# Shaping a nanobody against a bacterial Fido domain-containing protein

The target is a bacterial Fido domain-containing protein: MIRLAKGQVLQMHAELIAAAGGSSGIRDEALLDAALAAPFMSFGGMDLYPSLEQKAARLGYGLIKNHAMIDGNKRIGAHAMLVFLALNGIRLQYTQEELYTIILDVASGKSSQENLLTWIEAHKKT

The starting nanobody, numbered sequentially along its chain, is: QVQLVESGGGLVQPGRSLRLSCAASGYTGIFLEMAWYRQAPGKQRELVASIFTFGITIYADSVKGRFTISRDNGKNTVYLQMNSLKPEDTAVYYCNVGLGEYWGQGTQVTVSS

Backbone model:
Amino acid sequence: MIRLAKGQVLQMHAELIAAAGGSSGIRDEALLDAALAAPFMSFGGMDLYPSLEQKAARLGYGLIKNHAMIDGNKRIGAHAMLVFLALNGIRLQYTQEELYTIILDVASGKSSQENLLTWIEAHKKT
Amino acid sequence: QVQLVESGGGLVQPGRSLRLSCAASGYTGIFLEMAWYRQAPGKQRELVASIFTFGITIYADSVKGRFTISRDNGKNTVYLQMNSLKPEDTAVYYCNVGLGEYWGQGTQVTVSS
């Protein structure tokens, strides 16, 4: 399993801000660390999120909802999730409108982490 | 609108090299991921190699050690250096960017004696 390092996520965020605008920087570093760690947590040797899809959903959801960056929390949440899946051999198929919609729904509270996982499963390329 | 222009395909003998290029236009940012896929007759399209802005690369097992993916972010261009070509590398090669959003029309690579 290939895992994104904090520095890689920060580099991705900086590139997304440069391309699309907004203020760079971290608003709350503890919330960032929590969002990056949560997908890989275990208790008693048992992963809380056993599958790659579950880890990806948790990563995306946590980055969006923890709102750890000054700007671009939706963008980094979406991209980190998709990049994590791709690094681990899972390619999704979707339109940009489909992606935008699910990410906005997560940010607004209309969609849960479980809804995001269902969305990932429904868009897997076989 | 984003447009992808592939070049560099052709007919070559086994053991020779080709270099594929794909230039993206109509996009103002840097694609986080750029990739090459291939499709041989009667087979499913498969990932050959991909490269991310932060330098991570992925290769299909069948091409590791022979193919090298690289990118020039200033030109929004991705390259595939294909060395030690084999007949089984014969396929249409497709450029893909935007984590699956945009596809080129493909360039034919034929490896035969």
């Amino acid at each position: 399993m290939i895992r994104l390092a904090k520095g890689q996520v920060l580099q991705m965020h900086a590139e997304l801000i440069a391309a699309a605008g907004g203020s760079s920087g971290i608003r709350d570093e503890a919330l960032l660390d929590a969002a990056l760690a949560a997908p890989f947590m275990s208790f008693g040797g048992m992963d809380l999120y056993p599958s790659l899809e579950q880890k990806a959903a948790r990563l995306g959801y946590g980055l969006i909802k923890n709102h750890a960056m000054i700007d671009g929390n939706k963008r980094i949440g979406a991209h980190a999730m998709l990049v994590f899946l791709a690094l681990n051999g899972i390619r999704l198929q979707y339109t940009q409108e489909e992606l935008y919609t699910i990410i906005l729904d997560v940010a607004s509270g209309k969609s849960s982490q479980e809804n995001l996982l269902t969305w990932i499963e429904a868009h897997k390329k076989t | 609108q984003v447009q992808l222009v592939e070049s560099g395909g052709g007919l070559v003998q086994p053991g020779r090299s080709l270099r594929l290029s794909c230039a993206a236009s109509g996009y103002t940012g840097i694609f986080l991921e750029m990739a090459w896929y291939r499709q041989a007759p009667g087979k499913q399209r498969e990932l050959v190699a991909s490269i991310f802005t932060f330098g991570i690369t992925i290769y299909a097992d069948s091409v590791k050690g022979r193919f090298t993916i690289s990118r020039d972010n200033g030109k929004n261009t991705v390259y595939l250096q294909m060395n030690s070509l084999k007949p089984e590398d014969t396929a249409v090669y497709y450029c893909n960017v935007g984590l699956g959003e945009y596809w080129g029309q493909g360039t034919q690579v034929t490896v035969s004696s």

All structures and binding effects described here come from computation, not measurement.

## CDR2 and its neighbours

Q: The binder's Ile58 rests against the target's Leu87. Does predicted binding rise after changing isoleucine 58 to leucine?

A: No, it stays about flat, so the starting design remains the current lead. Leucine keeps the contact, as might be expected of an equally large hydrophobic side chain.

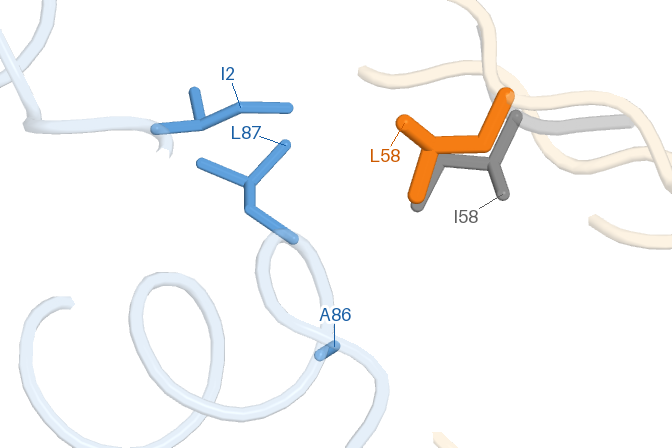
Isoleucine 58 (gray) to leucine (orange), with the target's Ile2, Ala86 and Leu87 in blue. These views use one predicted model apiece and draw its polar contacts as dashes; the text goes by what most predictions agree on, which may be fewer bonds.

Q: The binder's Phe52 lies on the target's Val83 and Leu87. Does changing phenylalanine 52 to leucine weaken binding?

A: Yes, predicted binding falls sharply, and no reliable bound arrangement emerges. This hydrophobic patch may need the breadth of an aromatic ring.

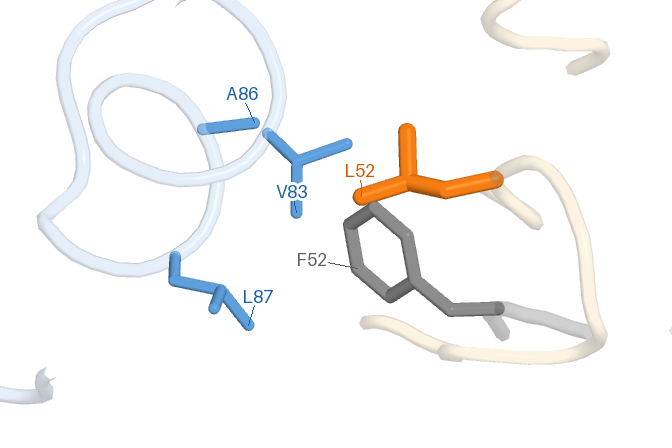
Phenylalanine 52 to leucine, with the target's Val83, Ala86 and Leu87.

Q: While Phe52 covers that patch, Gly98 in CDR3 only grazes the target's Tyr94 and Gln96. Is phenylalanine 52 to valine with glycine 98 to tyrosine a gain, a loss or neutral?

A: A large predicted loss, with no dependable placement of the binder. Removing the ring at 52 could suffice, so the effect of Tyr98 remains unknown.

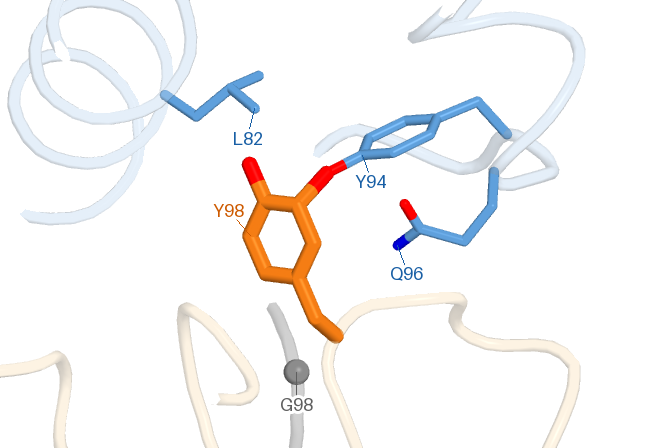
Glycine 98 to tyrosine, with the target's Leu82, Tyr94 and Gln96.

Q: The binder's Ser50 just reaches the target's Arg91. Is serine 50 to valine a gain-of-affinity change?

A: No, it greatly reduces predicted affinity. The complex becomes too uncertain to read contacts from, but a branched, nonpolar group may fit poorly beside the arginine.

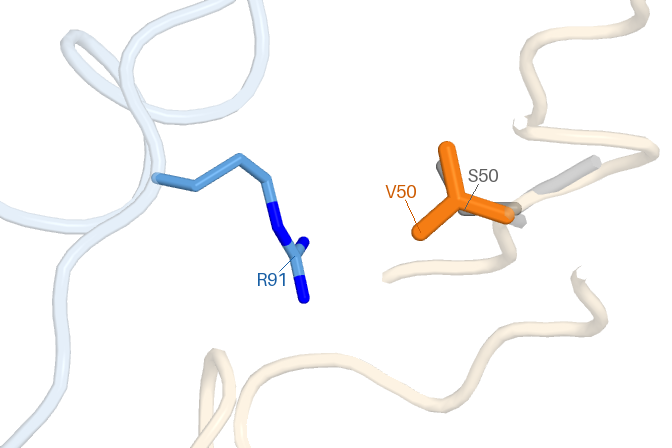
Serine 50 to valine, with the target's Arg91.

## Around the target's Glu15

Q: Ile30 in CDR1 has no steady target contact. How does changing isoleucine 30 to threonine affect recognition?

A: Predicted recognition improves, and this variant becomes the current lead. Thr30 has no steady contact either, although the binder's Leu32 now also meets the target's Met12 and Glu15. The benefit may come indirectly, from how the loop settles.

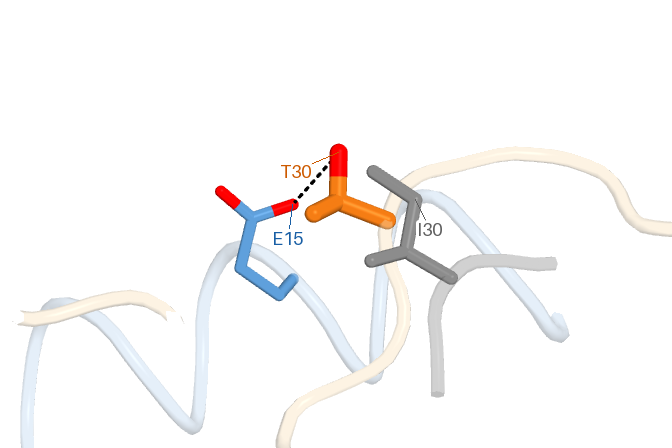
Isoleucine 30 to threonine, with the target's Glu15.

Q: With the binder's Thr30 still lacking a partner, does binding rise after changing threonine 30 to asparagine?

A: Yes, predicted binding rises, and Asn30 is carried forward. It nestles against the target's Glu15, making both backbone and side-chain hydrogen bonds. Its amide probably reaches a carboxylate that the shorter threonine and nonpolar isoleucine cannot engage.

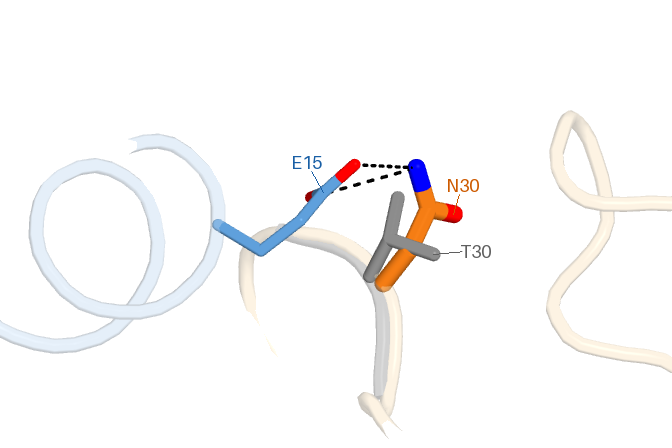
Threonine 30 to asparagine, with the target's Glu15.

Q: The binder's Leu32 touches the target's Met12, Glu15, Leu16 and His79, and its Thr53 has a backbone hydrogen bond to the target's Gln11. Does leucine 32 to isoleucine with threonine 53 to serine weaken binding?

A: No, the pair strengthens predicted binding, and both changes join the current lead. Ile32 keeps those contacts except Glu15, while Ser53 holds Gln11 and adds a hydrogen bond to Glu15, which the binder's Asn30 gives up. Elsewhere, the binder's Tyr37 and Leu99 gain contacts and its Phe54 loses some. Offering the glutamate a hydroxyl in place of hydrocarbon may help, but this variant cannot separate the changes.

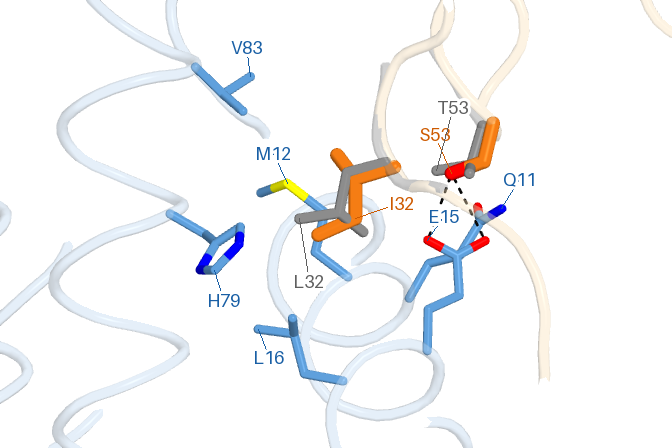
Leucine 32 to isoleucine and threonine 53 to serine, with the target's Gln11, Met12, Glu15, Leu16 and His79.

Q: The binder's Ser53 now bonds to the target's Gln11 and Glu15. Would you label serine 53 to arginine a gain, a loss or neutral?

A: A large predicted loss, leaving no trustworthy complex. Although arginine complements the glutamate's charge, it may be too bulky here.

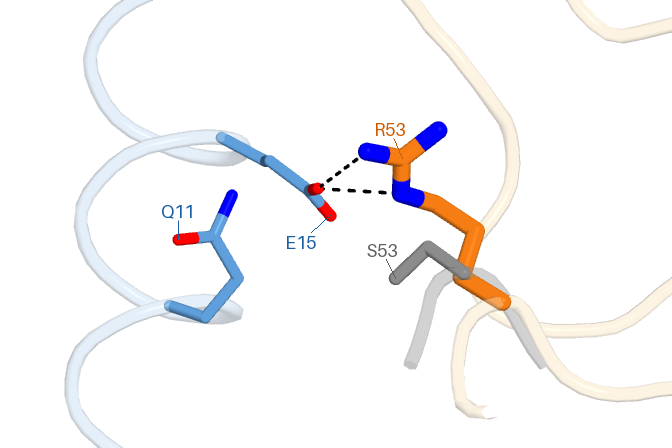
Serine 53 to arginine, with the target's Gln11 and Glu15.

Q: The binder's Ile32 sits against the target's Met12, Leu16 and His79. Is returning isoleucine 32 to leucine a gain-of-affinity change?

A: No, it reduces predicted affinity, so Ile32 stays. Leucine touches the target's Glu15 again, and the binder's Phe54 regains contacts, but its Leu99 loses the target's His79. This variant isolates position 32 and suggests that isoleucine's branching fits better.

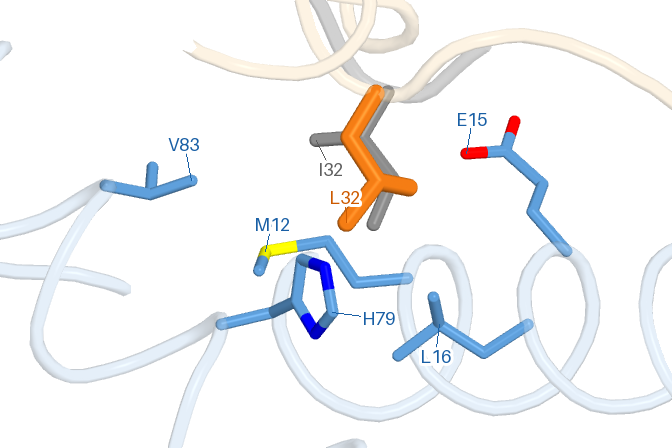
Isoleucine 32 to leucine, with the target's Met12, Glu15, Leu16 and His79.

Q: The hydroxyl of the binder's Ser53 bonds to the target's Glu15. What does changing serine 53 to glycine do to recognition?

A: Predicted recognition suffers badly. Gly53 merely brushes the target's Gln11, and the hydrogen bonds at this position disappear. The missing hydroxyl and a looser loop may both contribute.

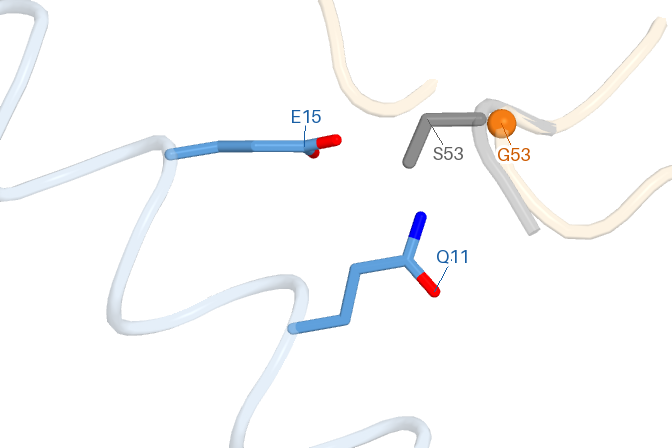
Serine 53 to glycine, with the target's Gln11 and Glu15.

## The helical face and its rim

Q: The binder's Phe52 covers the target's Val83 and Leu87, and its Phe54 meets the target's Gln8 and Met12. Does binding rise after changing phenylalanine 52 to glutamate and phenylalanine 54 to isoleucine?

A: No, predicted binding falls steeply, and the binder finds no convincing position. A charge on the hydrophobic patch is probably costly, though losing either ring could matter.

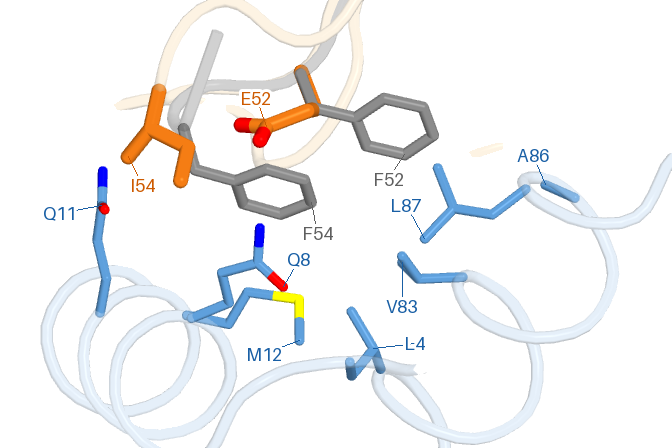
Phenylalanine 52 to glutamate and phenylalanine 54 to isoleucine, laid onto the earlier design's pose, with the target's Gln8, Met12, Val83 and Leu87.

Q: The binder's Asn30 now only skims the target's Glu15, while its Leu99 contacts the target's His79 and Val83 and has a backbone hydrogen bond to Tyr94. Does asparagine 30 to serine with leucine 99 to tyrosine weaken binding?

A: Yes, predicted binding weakens greatly. Ser30 rests on Glu15, while Tyr99 keeps His79, loses Val83 and shifts the backbone bond to the target's Gln96. The binder's Tyr37 also loses its hydrogen bond to the target's Arg91. Tyrosine's hydroxyl may be unwelcome in a largely nonpolar site, but either change could be responsible.

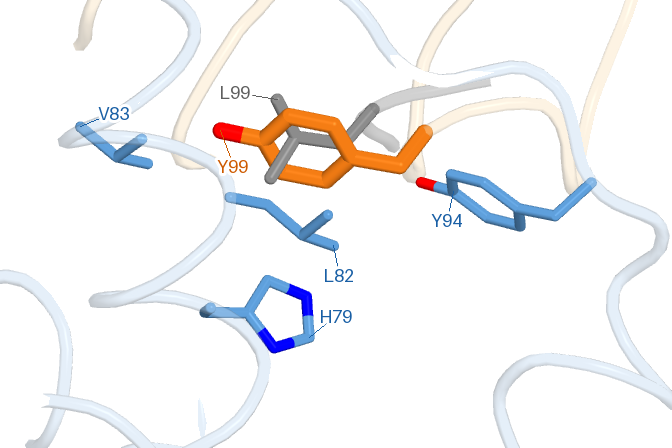
Leucine 99 to tyrosine, with the target's His79, Leu82, Val83 and Tyr94.

Q: The binder's Thr28 lightly touches the target's Ala18 and Ala19. Is threonine 28 to serine a gain, a loss or neutral?

A: Neutral in the prediction, so Thr28 stays. Serine makes the same faint contacts, suggesting that threonine's methyl group contributes little.

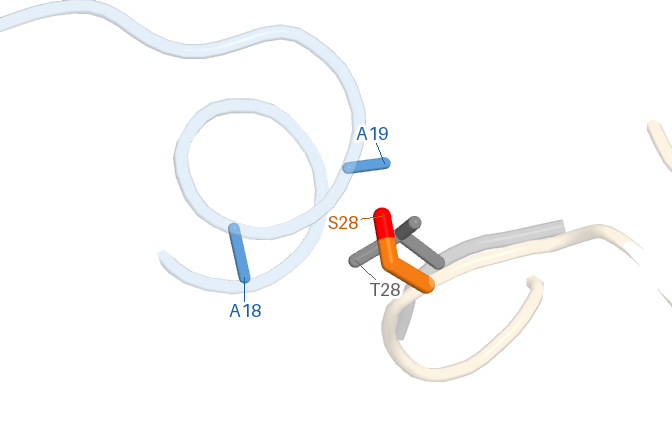
Threonine 28 to serine, with the target's Ala18 and Ala19.

Q: In the current lead, Ser50 hydrogen-bonds to the target's Arg91. Is serine 50 to alanine a gain-of-affinity change?

A: No, predicted affinity is essentially unchanged, and Ser50 stays. Alanine loses the bond and scarcely reaches Arg91, while the binder's Phe54 picks up the target's Val83. Given the earlier valine result, small size seems more important here than the hydrogen bond.

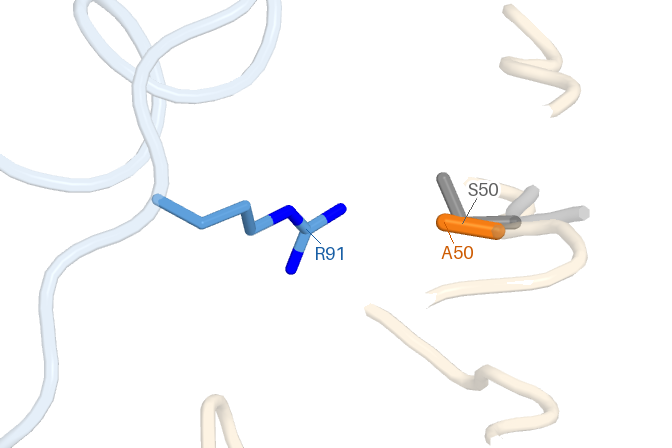
Serine 50 to alanine, with the target's Arg91.

Q: The binder's Glu33 forms a salt bridge with the target's Arg91, and its Leu99 engages the target's His79, Val83 and Tyr94. How does glutamate 33 to alanine with leucine 99 to phenylalanine affect recognition?

A: Predicted recognition looks much the same, and neither change is kept. Arg91 loses the salt bridge and its hydrogen bonds with the binder's Tyr37 and Ser50. Phe99 retains leucine's contacts and adds the target's Leu82 and a backbone bond to Gln96. Better packing may offset the polar losses, or neither may matter much.

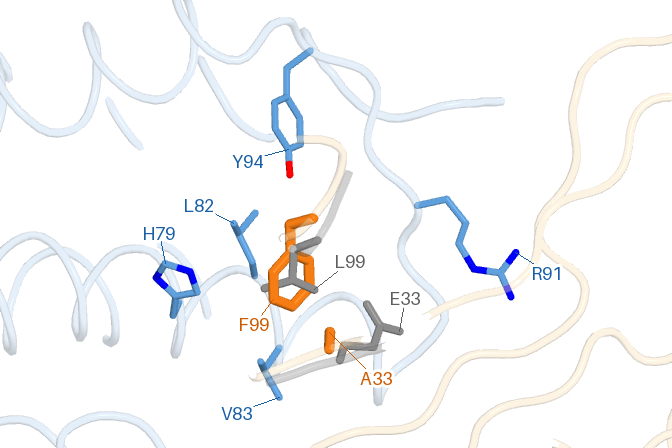
Glutamate 33 to alanine and leucine 99 to phenylalanine, with the target's His79, Leu82, Val83, Arg91 and Tyr94.

Q: The binder's Tyr27 leans on the target's Ala19, and its Phe54 on the target's Gln8 and Met12. Does binding rise after changing tyrosine 27 to phenylalanine and phenylalanine 54 to leucine?

A: No, predicted binding drops a long way. Both positions keep their partners and Leu54 adds the target's Gln11, while the binder's Leu99 loses the target's Val83. These small shifts hardly explain the drop. Losing the ring at 54 is a plausible cause, but it is not tested alone.

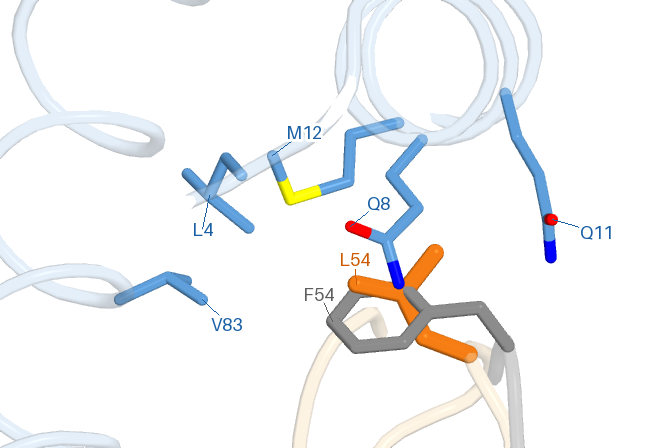
Phenylalanine 54 to leucine, with the target's Leu4, Gln8, Gln11, Met12 and Val83.

Q: The binder's Ser53 hydrogen-bonds to the target's Gln11 and Glu15. Does changing serine 53 to lysine weaken binding?

A: Yes, predicted binding is far weaker. Lys53 forms a salt bridge with Glu15, but the backbone bond to Gln11 goes, as does the bond from the binder's Tyr37 to the target's Arg91. Together with arginine and glycine, this suggests that a short hydrogen-bonding side chain matters more than opposite charge.

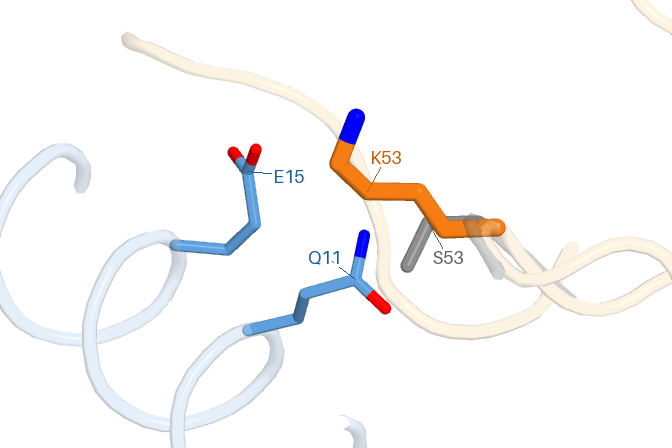
Serine 53 to lysine, with the target's Gln11 and Glu15.

## Beside the target's Leu87 and Gln96

Q: The binder's Ile56 touches the target's Leu87, and its Glu101 lies against the target's Gln96. Is isoleucine 56 to threonine with glutamate 101 to isoleucine a gain, a loss or neutral?

A: A predicted gain, and both changes enter the current lead. Thr56 keeps Leu87, while Ile101 spans the target's Tyr94 and Gln96. The binder's Phe54 adds the target's Leu4 and Val83, and its Leu99 adds Leu82, though its Tyr37 lets go of Arg91. Isoleucine plausibly suits the tyrosine ring better than glutamate does, but neither change can take sole credit.

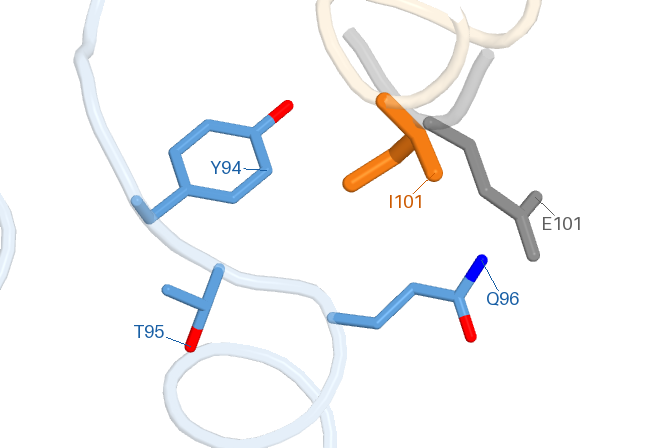
Glutamate 101 to isoleucine, with the target's Tyr94, Thr95 and Gln96.

Q: The binder's Ile58 still rests on the target's Leu87. Is isoleucine 58 to tyrosine a gain-of-affinity change?

A: No, it lowers predicted affinity, so Ile58 stays. Tyr58 makes no lasting target contact, perhaps because its ring cannot settle where isoleucine and leucine do.

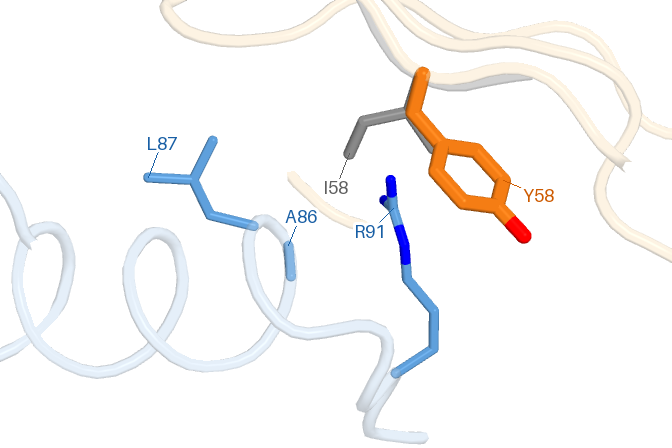
Isoleucine 58 to tyrosine, with the target's Ala86, Leu87 and Arg91.

## The interface as a whole

The best design overall is: QVQLVESGGGLVQPGRSLRLSCAASGYTGNFIEMAWYRQAPGKQRELVASIFSFGTTIYADSVKGRFTISRDNGKNTVYLQMNSLKPEDTAVYYCNVGLGIYWGQGTQVTVSS

It carries Asn30, Ile32, Ser53, Thr56 and Ile101. Its interface is modelled with confidence, and it is predicted to bind far better than the starting nanobody.

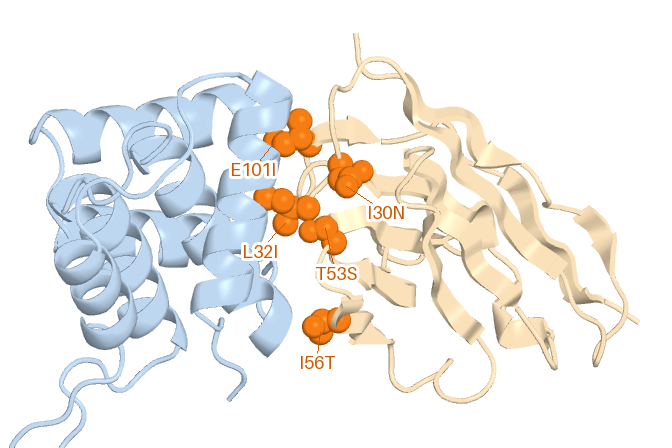
The final complex, with the target pale blue, the binder pale orange and side chains that differ from the start as orange spheres.

The predictions favor a hydrophobic core on the target's helices. The binder's aromatic Phe52 covers the target's Val83 and Leu87, and its Phe54 covers Leu4, Gln8, Met12 and Val83. Around these rings, aliphatic side chains fit well: the binder's Ile32 on the target's Met12, Leu16 and His79, its Leu99 on His79, Leu82 and Val83, its Ile58 on Leu87, and its Ile101 on Tyr94 and Gln96.

For polar contacts, they favor serine at binder position 53, facing the target's Gln11 and Glu15, and a small residue at 50, facing Arg91. Asparagine is favored at 30, although its direct contact fades. The salt bridge from the binder's Glu33 to Arg91 remains, but appears dispensable when position 99 is phenylalanine.

The predictions argue against long basic side chains or glycine at binder position 53, valine at 50, tyrosine at 58 and removing the ring at 52. Replacing Phe54 or putting tyrosine at 99 also looks risky, though that evidence comes only from paired changes.